Fitting a nanobody to bacterial 4-hydroxyphenylpyruvate dioxygenase

How does a binder cover a surface rich in oily side chains while satisfying the polar groups among them? That is the problem at this site on bacterial 4-hydroxyphenylpyruvate dioxygenase.

Target sequence: MTINFNPLGTDGFEFVEYTAATDDGINDLKRLFDSLGFAEIAKHRSKEAWLYRQGDINFIVNAQPHSQAEEFARIHGPSVCGMAFRVEDAAKAMAHALENGGEQYVTEIGPMELSIPAIYGIGESLLYFVDRYGSSSIYDVDFKFYPDAQKRLAEQDVGSMNWTTLLTT

Starting nanobody: DVQLVESGGGVVQPGGSLRLSCVASGYTGSFLAMGWYRQAPGKEREKVAHILLFGTPNYADSAKGRFTISRDESKNTVYLQMNSLRPEDTAAYYCRAISLFSLDFYWGQGTLVTVSS

Here is the predicted structure of the unmutated complex.
């Protein structure tokens, strides 16, 4: 289990979730990620959230009104409001986190949406536990991919990008 | 306080080379991206190159094939190797870093590159 922020472990991050306080701030995030070579490849089926990808790195831009992300952005400005850790068993990771003083994040789940367990982190950001990765993707359930998503990804020059490289610095 | 300090600028003849360095201090986290921008007199600041934390470089068209950006992760340092310099490369060169989690932008003070015969 990687709840203790062991970024050099084999279970790394699955996604990082960014937010901003205003529509202009959200559009600035999108432009920033585009300028850094990320491609917007999907939109959430029921929420104002977009999936950006470059190699094995996933960023989510979350503009959902009346959400934890909106409240986080009002306090902190544009920033990371959530991080997802890859774990072998999400239920075990949640149980371990709660046993060690973590506070569970509880939210309503829309139709056909995955329930990804999460706890509160620093500044009331969210720490998610994901045990579904690789060939089976949590994004396939909650996001609708654009028809040209594969083309957008193929146009990138990503090499061996992964979260291990991101965190070793 | 986060501080970016550029070095390596100077005066060089056309066809010459310079290596710019930018060292970040006062920051204990990771940068999502570091890069180089330049501003010639009377012109707007423009991107020259950036490099992501995971190593992927990106170049403006004017820099492709002549400039190489690289990053020393152990020293929070980014380099720009500039070869085959031309008079139109004359500008103040600025380092920019973007923090990973808060997306704060940091700029250096700049280093002057002059390419003239």
């Amino acid at each position: 289990m990687t709840i203790n922020f062991n970024p050099l472990g084999t279970d790394g991050f699955e996604f990082v979730e960014y937010t901003a306080a205003t529509d202009d701030g959200i559009n600035d995030l999108k432009r920033l990620f585009d300028s850094l070579g990320f491609a917007e490849i999907a939109k959430h089926r029921s929420k104002e959230a977009w999936l950006y990808r470059q190699g094995d790195i996933n960023f989510i831009v979350n503009a959902q009104p009346h959400s934890q992300a909106e409240e986080f952005a009002r306090i902190h400005g544009p920033s990371v409001c959530g991080m997802a850790f890859r774990v072998e068993d999400a239920a075990k990771a949640m149980a371990h986190a709660l046993e060690n003083g973590g506070e569970q994040y509880v939210t309503e789940i829309g139709p056909m949406e995955l329930s990804i367990p999460a706890i509160y982190g620093i500044g009331e950001s969210l720490l998610y536990f994901v045990d579904r990765y690789g060939s089976s993707s949590i994004y396939d359930v909650d996001f609708k991919f654009y028809p040209d998503a594969q083309k957008r990804l193929a146009e990138q020059d990503v090499g061996s990008m992964n979260w291990t490289t991101l965190l070793t610095t | 306080d986060v501080q970016l300090v550029e070095s390596g600028g100077g005066v060089v003849q056309p066809g010459g080379s310079l290596r710019l360095s930018c060292v970040a201090s006062g920051y204990t986290g990771s940068f999502l991206a570091m890069g180089w921008y330049r501003q010639a007199p009377g012109k707007e600041r423009e991107k020259v190159a950036h490099i992501l934390l995971f190593g992927t470089p990106n170049y403006a068209d004017s820099a492709k094939g002549r400039f190489t950006i690289s990053r020393d992760e152990s020293k929070n340092t980014v380099y720009l190797q500039m070869n085959s310099l031309r008079p139109e490369d004359t500008a103040a060169y600025y380092c920019r870093a973007i923090s990973l989690f808060s997306l704060d932008f940091y700029w250096g003070q700049g280093t002057l590159v002059t390419v003239s015969s």

All structures and effects on binding described here are computed predictions, not laboratory measurements. Numbering runs sequentially along each chain, not by an antibody scheme. Each candidate makes one mutation in the current lead, which is initially the starting nanobody.

1. Problem: What does methionine in place of His50, in CDR2, do? Solution: It is predicted to weaken binding. His50 rests against target Leu36, but the candidate cannot be placed reliably, so methionine's contacts are unknown.

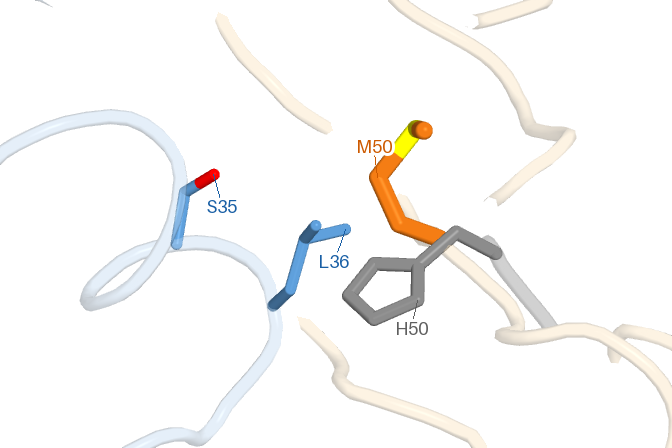
Methionine (orange) in place of His50 (gray), with target Ser35 and Leu36 (blue). Here and below, any dashes link polar atoms that lie close in one sampled model; the text follows the consensus of the predictions, so the two can differ.

2. Problem: How does leucine in place of Ser102, in CDR3, fare? Solution: Predicted affinity falls. Serine only grazes target Pro78 and Ser79. Leucine may be too bulky, though no dependable structure shows this.

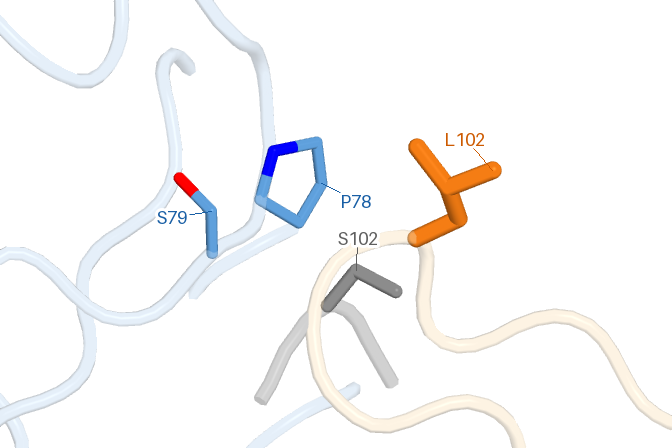
Leucine in place of Ser102, with target Pro78 and Ser79.

3. Problem: What follows from isoleucine in place of the binder's Leu32, in CDR1? Solution: Binding is predicted to weaken. Leucine lies against target Leu36 and Phe59, whereas its isomer leaves the binding arrangement uncertain.

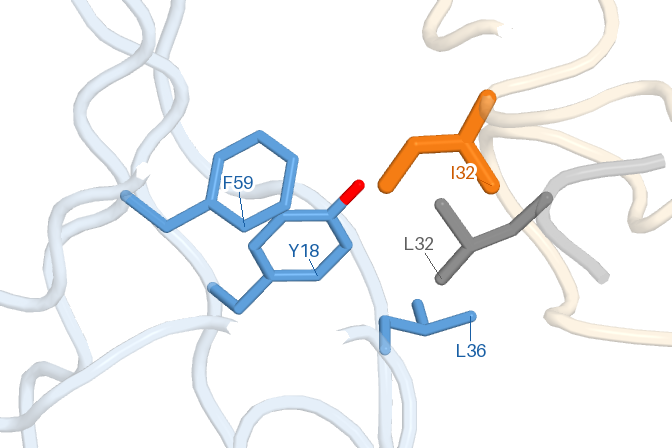
Isoleucine in place of binder Leu32, with target Tyr18, Leu36 and Phe59.

4. Problem: What about lysine in place of Ser30, in CDR1? Solution: Predicted affinity drops. Serine hydrogen-bonds to target Thr169. A long, charged side chain may fit poorly there, but the modelled complex is too uncertain to tell.

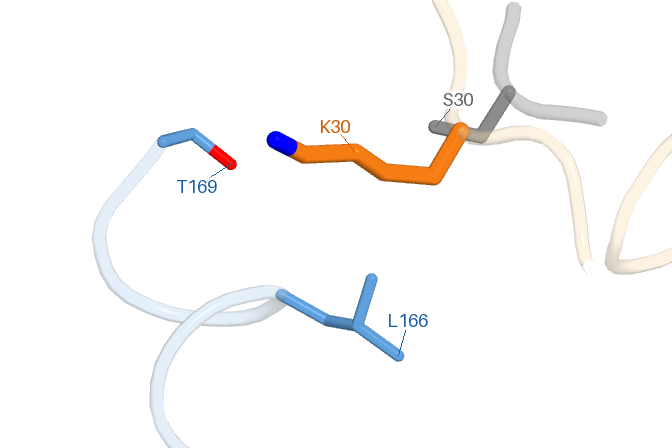
Lysine in place of Ser30, with target Leu166 and Thr169.

5. Problem: How does valine in place of the binder's Leu32 fare? Solution: It is predicted to weaken binding. The shorter side chain might not reach target Leu36 and Phe59 as leucine does, although no trustworthy placement emerges.

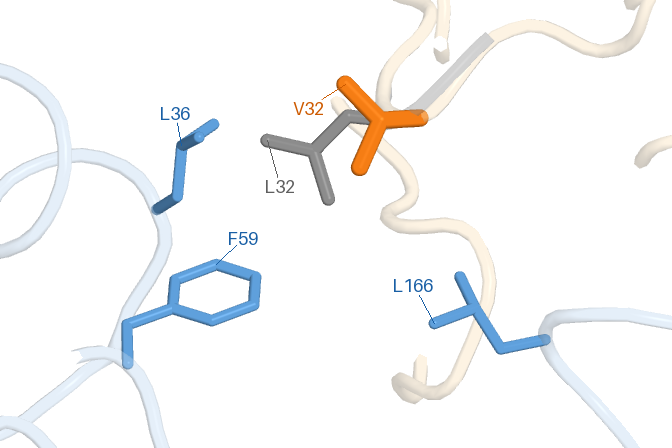
Valine in place of binder Leu32, overlaid on the earlier pose, with target Leu36, Phe59 and Leu166.

6. Problem: What does tyrosine in place of Phe101, in CDR3, do? Solution: Predicted affinity rises, and this candidate becomes the current lead. Tyrosine keeps the backbone hydrogen bond with target Val80 and the packing against Val80 and Met83. It adds a hydrogen bond to target Thr169, presumably through its hydroxyl, which may explain the gain. Meanwhile, binder Ser30 loses its bond to that threonine, and binder Phe54 meets target Phe59.

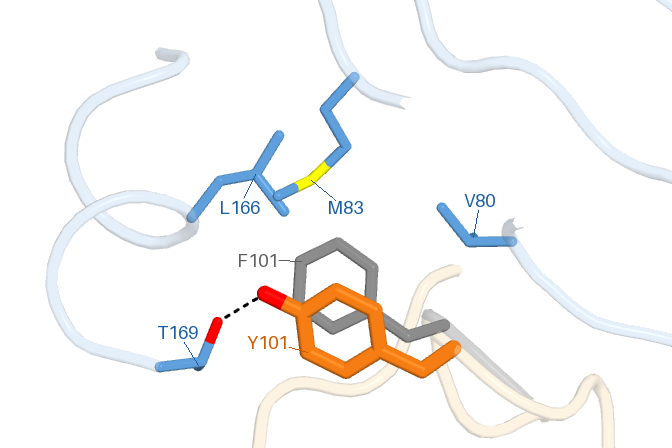
Tyrosine in place of Phe101, with target Val80, Met83 and Thr169.

7. Problem: What follows from phenylalanine in place of Arg96, in CDR3? Solution: Predicted affinity holds steady, so arginine stays. Arginine skims target Leu36, while phenylalanine meets target Trp163 in a shifted pose. Binder Tyr37 and Lys47 also reach that tryptophan, and Tyr37 reaches target Leu167. Losses may offset these gains, as binder Leu53 leaves target Leu166 and binder Phe54 leaves target Phe59.

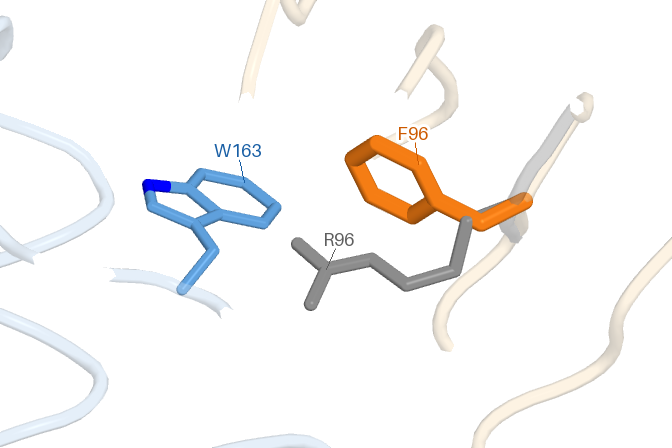
Phenylalanine in place of Arg96, with target Trp163 and the old binder overlaid on the new pose.

8. Problem: What about glutamine in place of Leu53, in CDR2? Solution: Predicted binding is essentially unchanged, and leucine remains. Leucine's packing against target Thr165 and Leu166 dwindles to a brush with Thr165, and binder Phe54 leaves target Phe59. This packing appears dispensable.

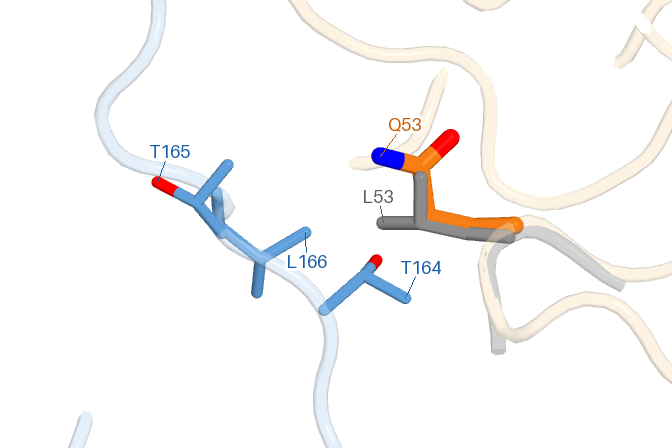
Glutamine in place of Leu53, with target Thr164, Thr165 and Leu166.

9. Problem: How does isoleucine in place of Leu103, in CDR3, fare? Solution: It is predicted to strengthen binding and joins Tyr101 in the current lead. Isoleucine keeps leucine's contacts with target Tyr18 and Leu32 and adds target Leu29, while binder Ile98 settles against target Leu32. Branching nearer the backbone seems to suit this nonpolar patch.

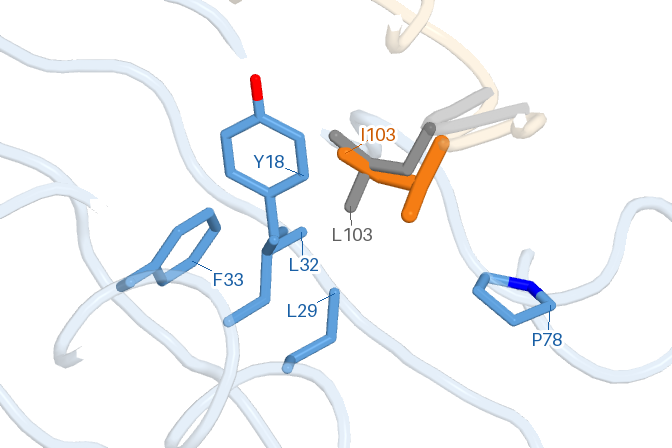
Isoleucine in place of Leu103, with target Tyr18, Leu29 and Leu32.

10. Problem: What does serine in place of Gly55, in CDR2, do? Solution: Predicted affinity falls sharply, so glycine stays. Glycine grazes target Ser160 and Met161. Serine finds no lasting partner, and binder Phe54 loses target Phe59. The loop may need a backbone shape that glycine adopts more easily.

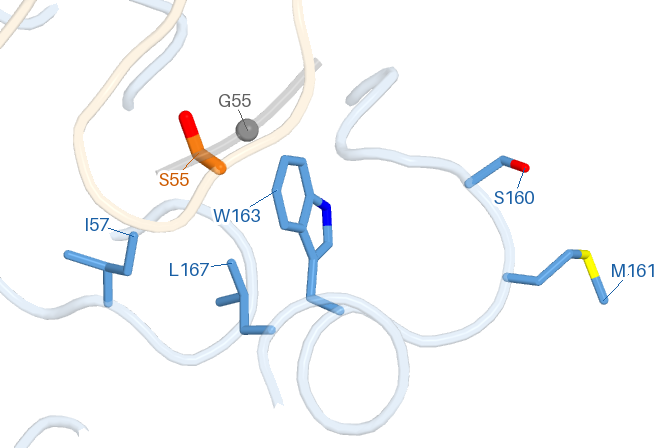
Serine in place of Gly55, with target Ile57, Ser160 and Met161.

11. Problem: What does isoleucine in place of the binder's Leu32 do in the current lead? Solution: It is predicted to weaken binding greatly and is dropped. Both isomers touch target Leu36 and Phe59, but binder Phe54 loses target Trp163 and binder Thr56 stops packing against target Val158. Since valine also fares poorly, branching beside the backbone may disturb the neighbouring CDR2.

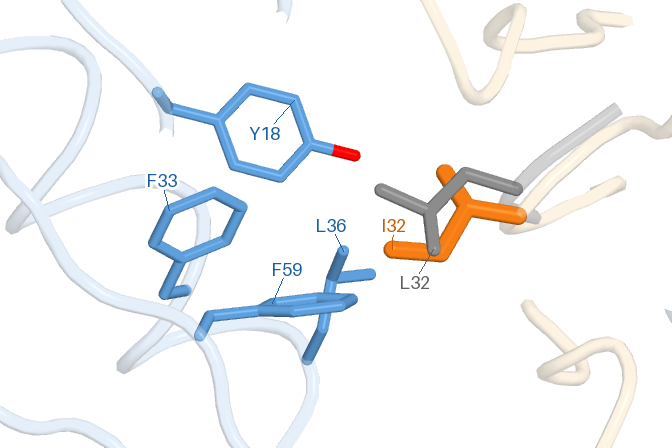
Isoleucine in place of binder Leu32, with target Phe33, Leu36 and Phe59.

12. Problem: What about phenylalanine in place of Leu100, in CDR3? Solution: Predicted affinity rises sharply, making this candidate the current lead. The backbone hydrogen bond to target Tyr18 survives, and the ring adds packing against target Val16, Val80 and Met83. It probably fills nonpolar space along these strands that leucine leaves open.

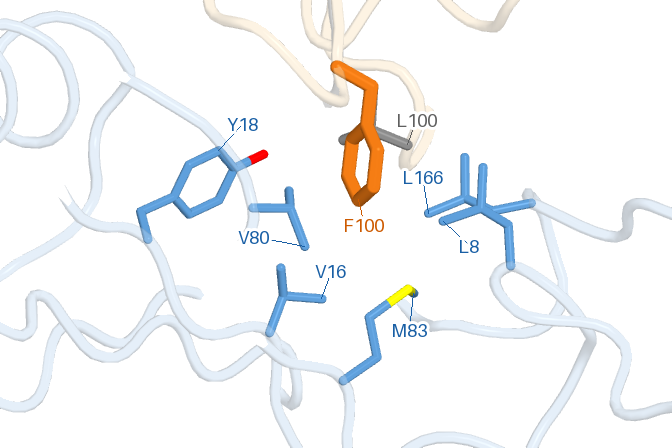
Phenylalanine in place of Leu100, with target Val16, Tyr18, Val80 and Met83.

13. Problem: What follows from alanine in place of Thr56, in CDR2? Solution: Predicted affinity hardly moves, and threonine stays. Threonine hydrogen-bonds to the backbone of target Val158 and lies against Val158 and Met161, while alanine retains only Met161. The bond may be worth little, perhaps because water can replace it.

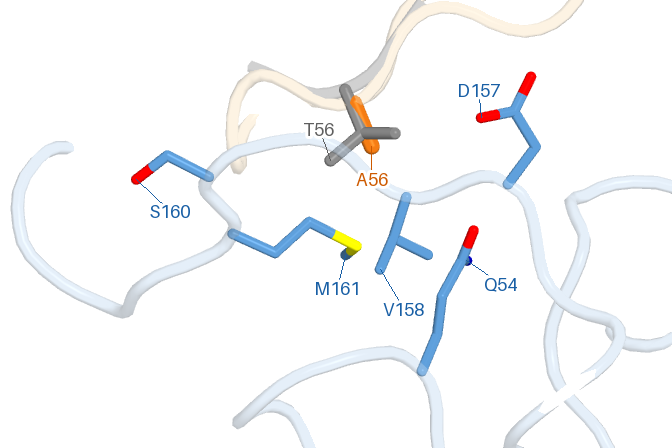
Alanine in place of Thr56, with target Val158 and Met161.

14. Problem: How does isoleucine in place of Phe105, in CDR3, fare? Solution: Predicted binding stays level, so the current lead stands. The ring leans on target Leu32, whereas isoleucine has no consistent partner. Binder Leu53 and Phe54 also lose target Leu166 and Met161, respectively. The contacts do not explain why this costs so little.

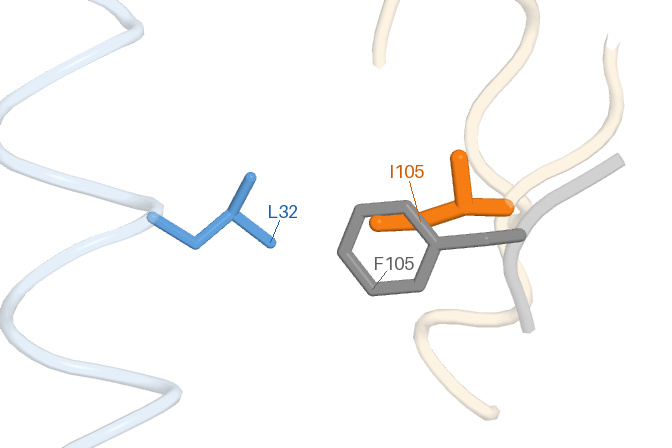
Isoleucine in place of Phe105, with target Leu32.

15. Problem: What does isoleucine in place of Thr56 do? Solution: Predicted affinity is about the same, and threonine remains. Its hydrogen bond and packing at target Val158 and Met161 give way to contact with target Gln54. Binder Leu52 gains target Phe38 while binder Phe54 loses target Met161, so the exchanges may cancel.

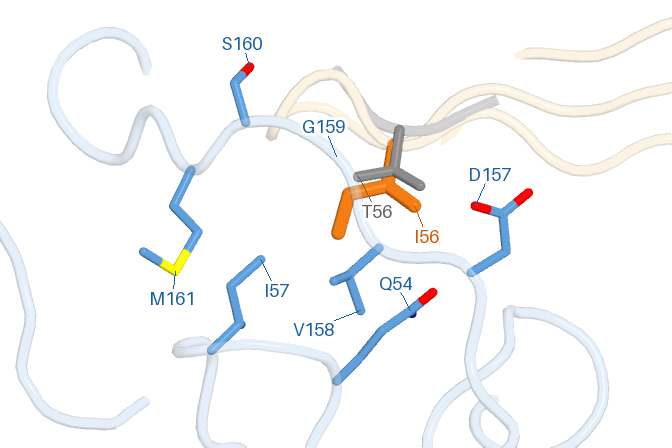
Isoleucine in place of Thr56, with target Gln54, Val158 and Met161.

16. Problem: What about asparagine in place of Ser30? Solution: No clear change in binding is predicted, and serine is kept. Serine by now lacks a stable partner, and asparagine only brushes target Thr165, Leu166 and Thr169, probably too lightly to matter.

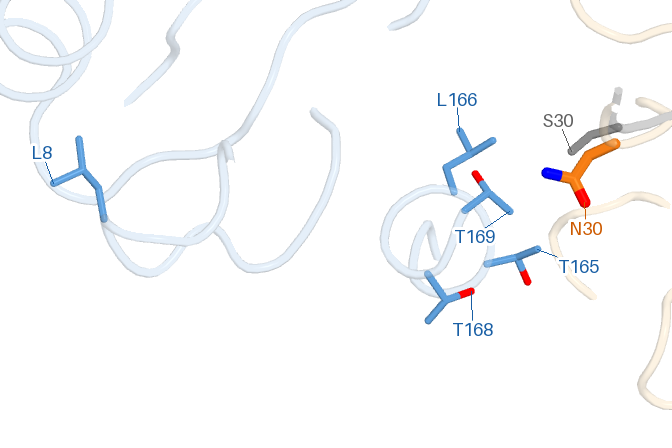
Asparagine in place of Ser30, with target Thr165, Leu166 and Thr169.

17. Problem: What follows from isoleucine in place of Leu53? Solution: Predicted affinity holds, and leucine stays. Either isomer rests against target Leu166. Together with the glutamine result, this suggests a tolerant position.

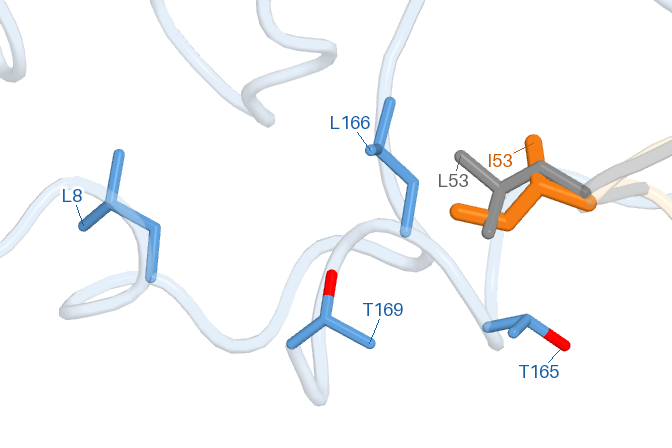
Isoleucine in place of Leu53, with target Thr165 and Leu166.

18. Problem: How does glutamine in place of Pro57, in CDR2, fare? Solution: Predicted binding is much the same, so proline remains. Proline makes no persistent contact and glutamine merely skims target Asp157, suggesting a position at the rim of the interface.

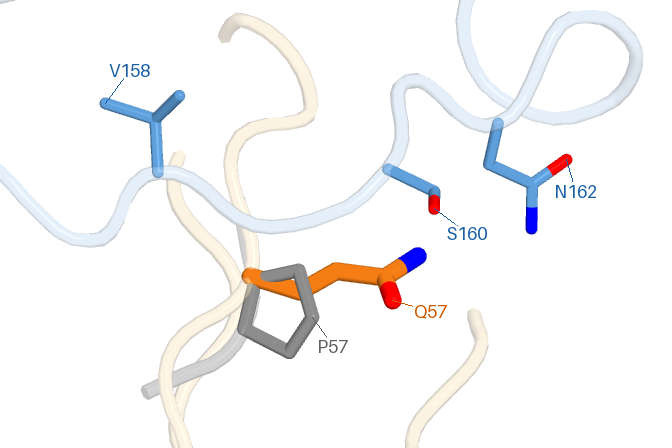
Glutamine in place of Pro57, with target Val158, Ser160 and Asn162.

The best design overall is candidate 12, carrying phenylalanine in place of Leu100, tyrosine in place of Phe101 and isoleucine in place of Leu103. Its predicted affinity is far above that of the starting nanobody, and its interface is modelled with confidence.

Final nanobody: DVQLVESGGGVVQPGGSLRLSCVASGYTGSFLAMGWYRQAPGKEREKVAHILLFGTPNYADSAKGRFTISRDESKNTVYLQMNSLRPEDTAAYYCRAISFYSIDFYWGQGTLVTVSS

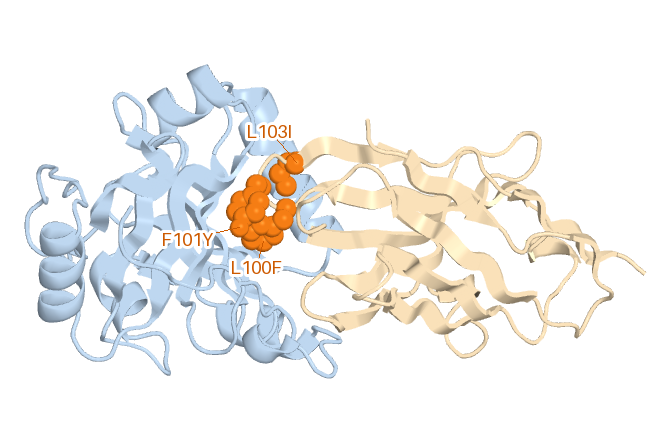
The final complex, with the target pale blue, the binder pale orange and the mutated side chains as orange spheres.

The predictions favor a CDR3 that fits the target's nonpolar surface closely. That means an aromatic ring at binder position 100 against target Val16, Val80 and Met83, and isoleucine at 103 against target Tyr18, Leu29 and Leu32, with the backbone hydrogen bonds to target Tyr18 and Val80 preserved. Tyrosine is favored at 101, although its bond to target Thr169 is absent from the final model.

Elsewhere, the predictions favor keeping binder Leu32 and His50 against target Leu36. Binder Phe54 covers target Ile57, Phe59, Met161 and Trp163, though no candidate tests it directly. Binder positions 53, 56, 57, 96 and 105 accept the mutations tried without predicted gain, as position 30 accepts asparagine. The binder mutations most disfavored are isoleucine at 32 and serine at 55, followed by valine at 32, lysine at 30, methionine at 50 and leucine at 102.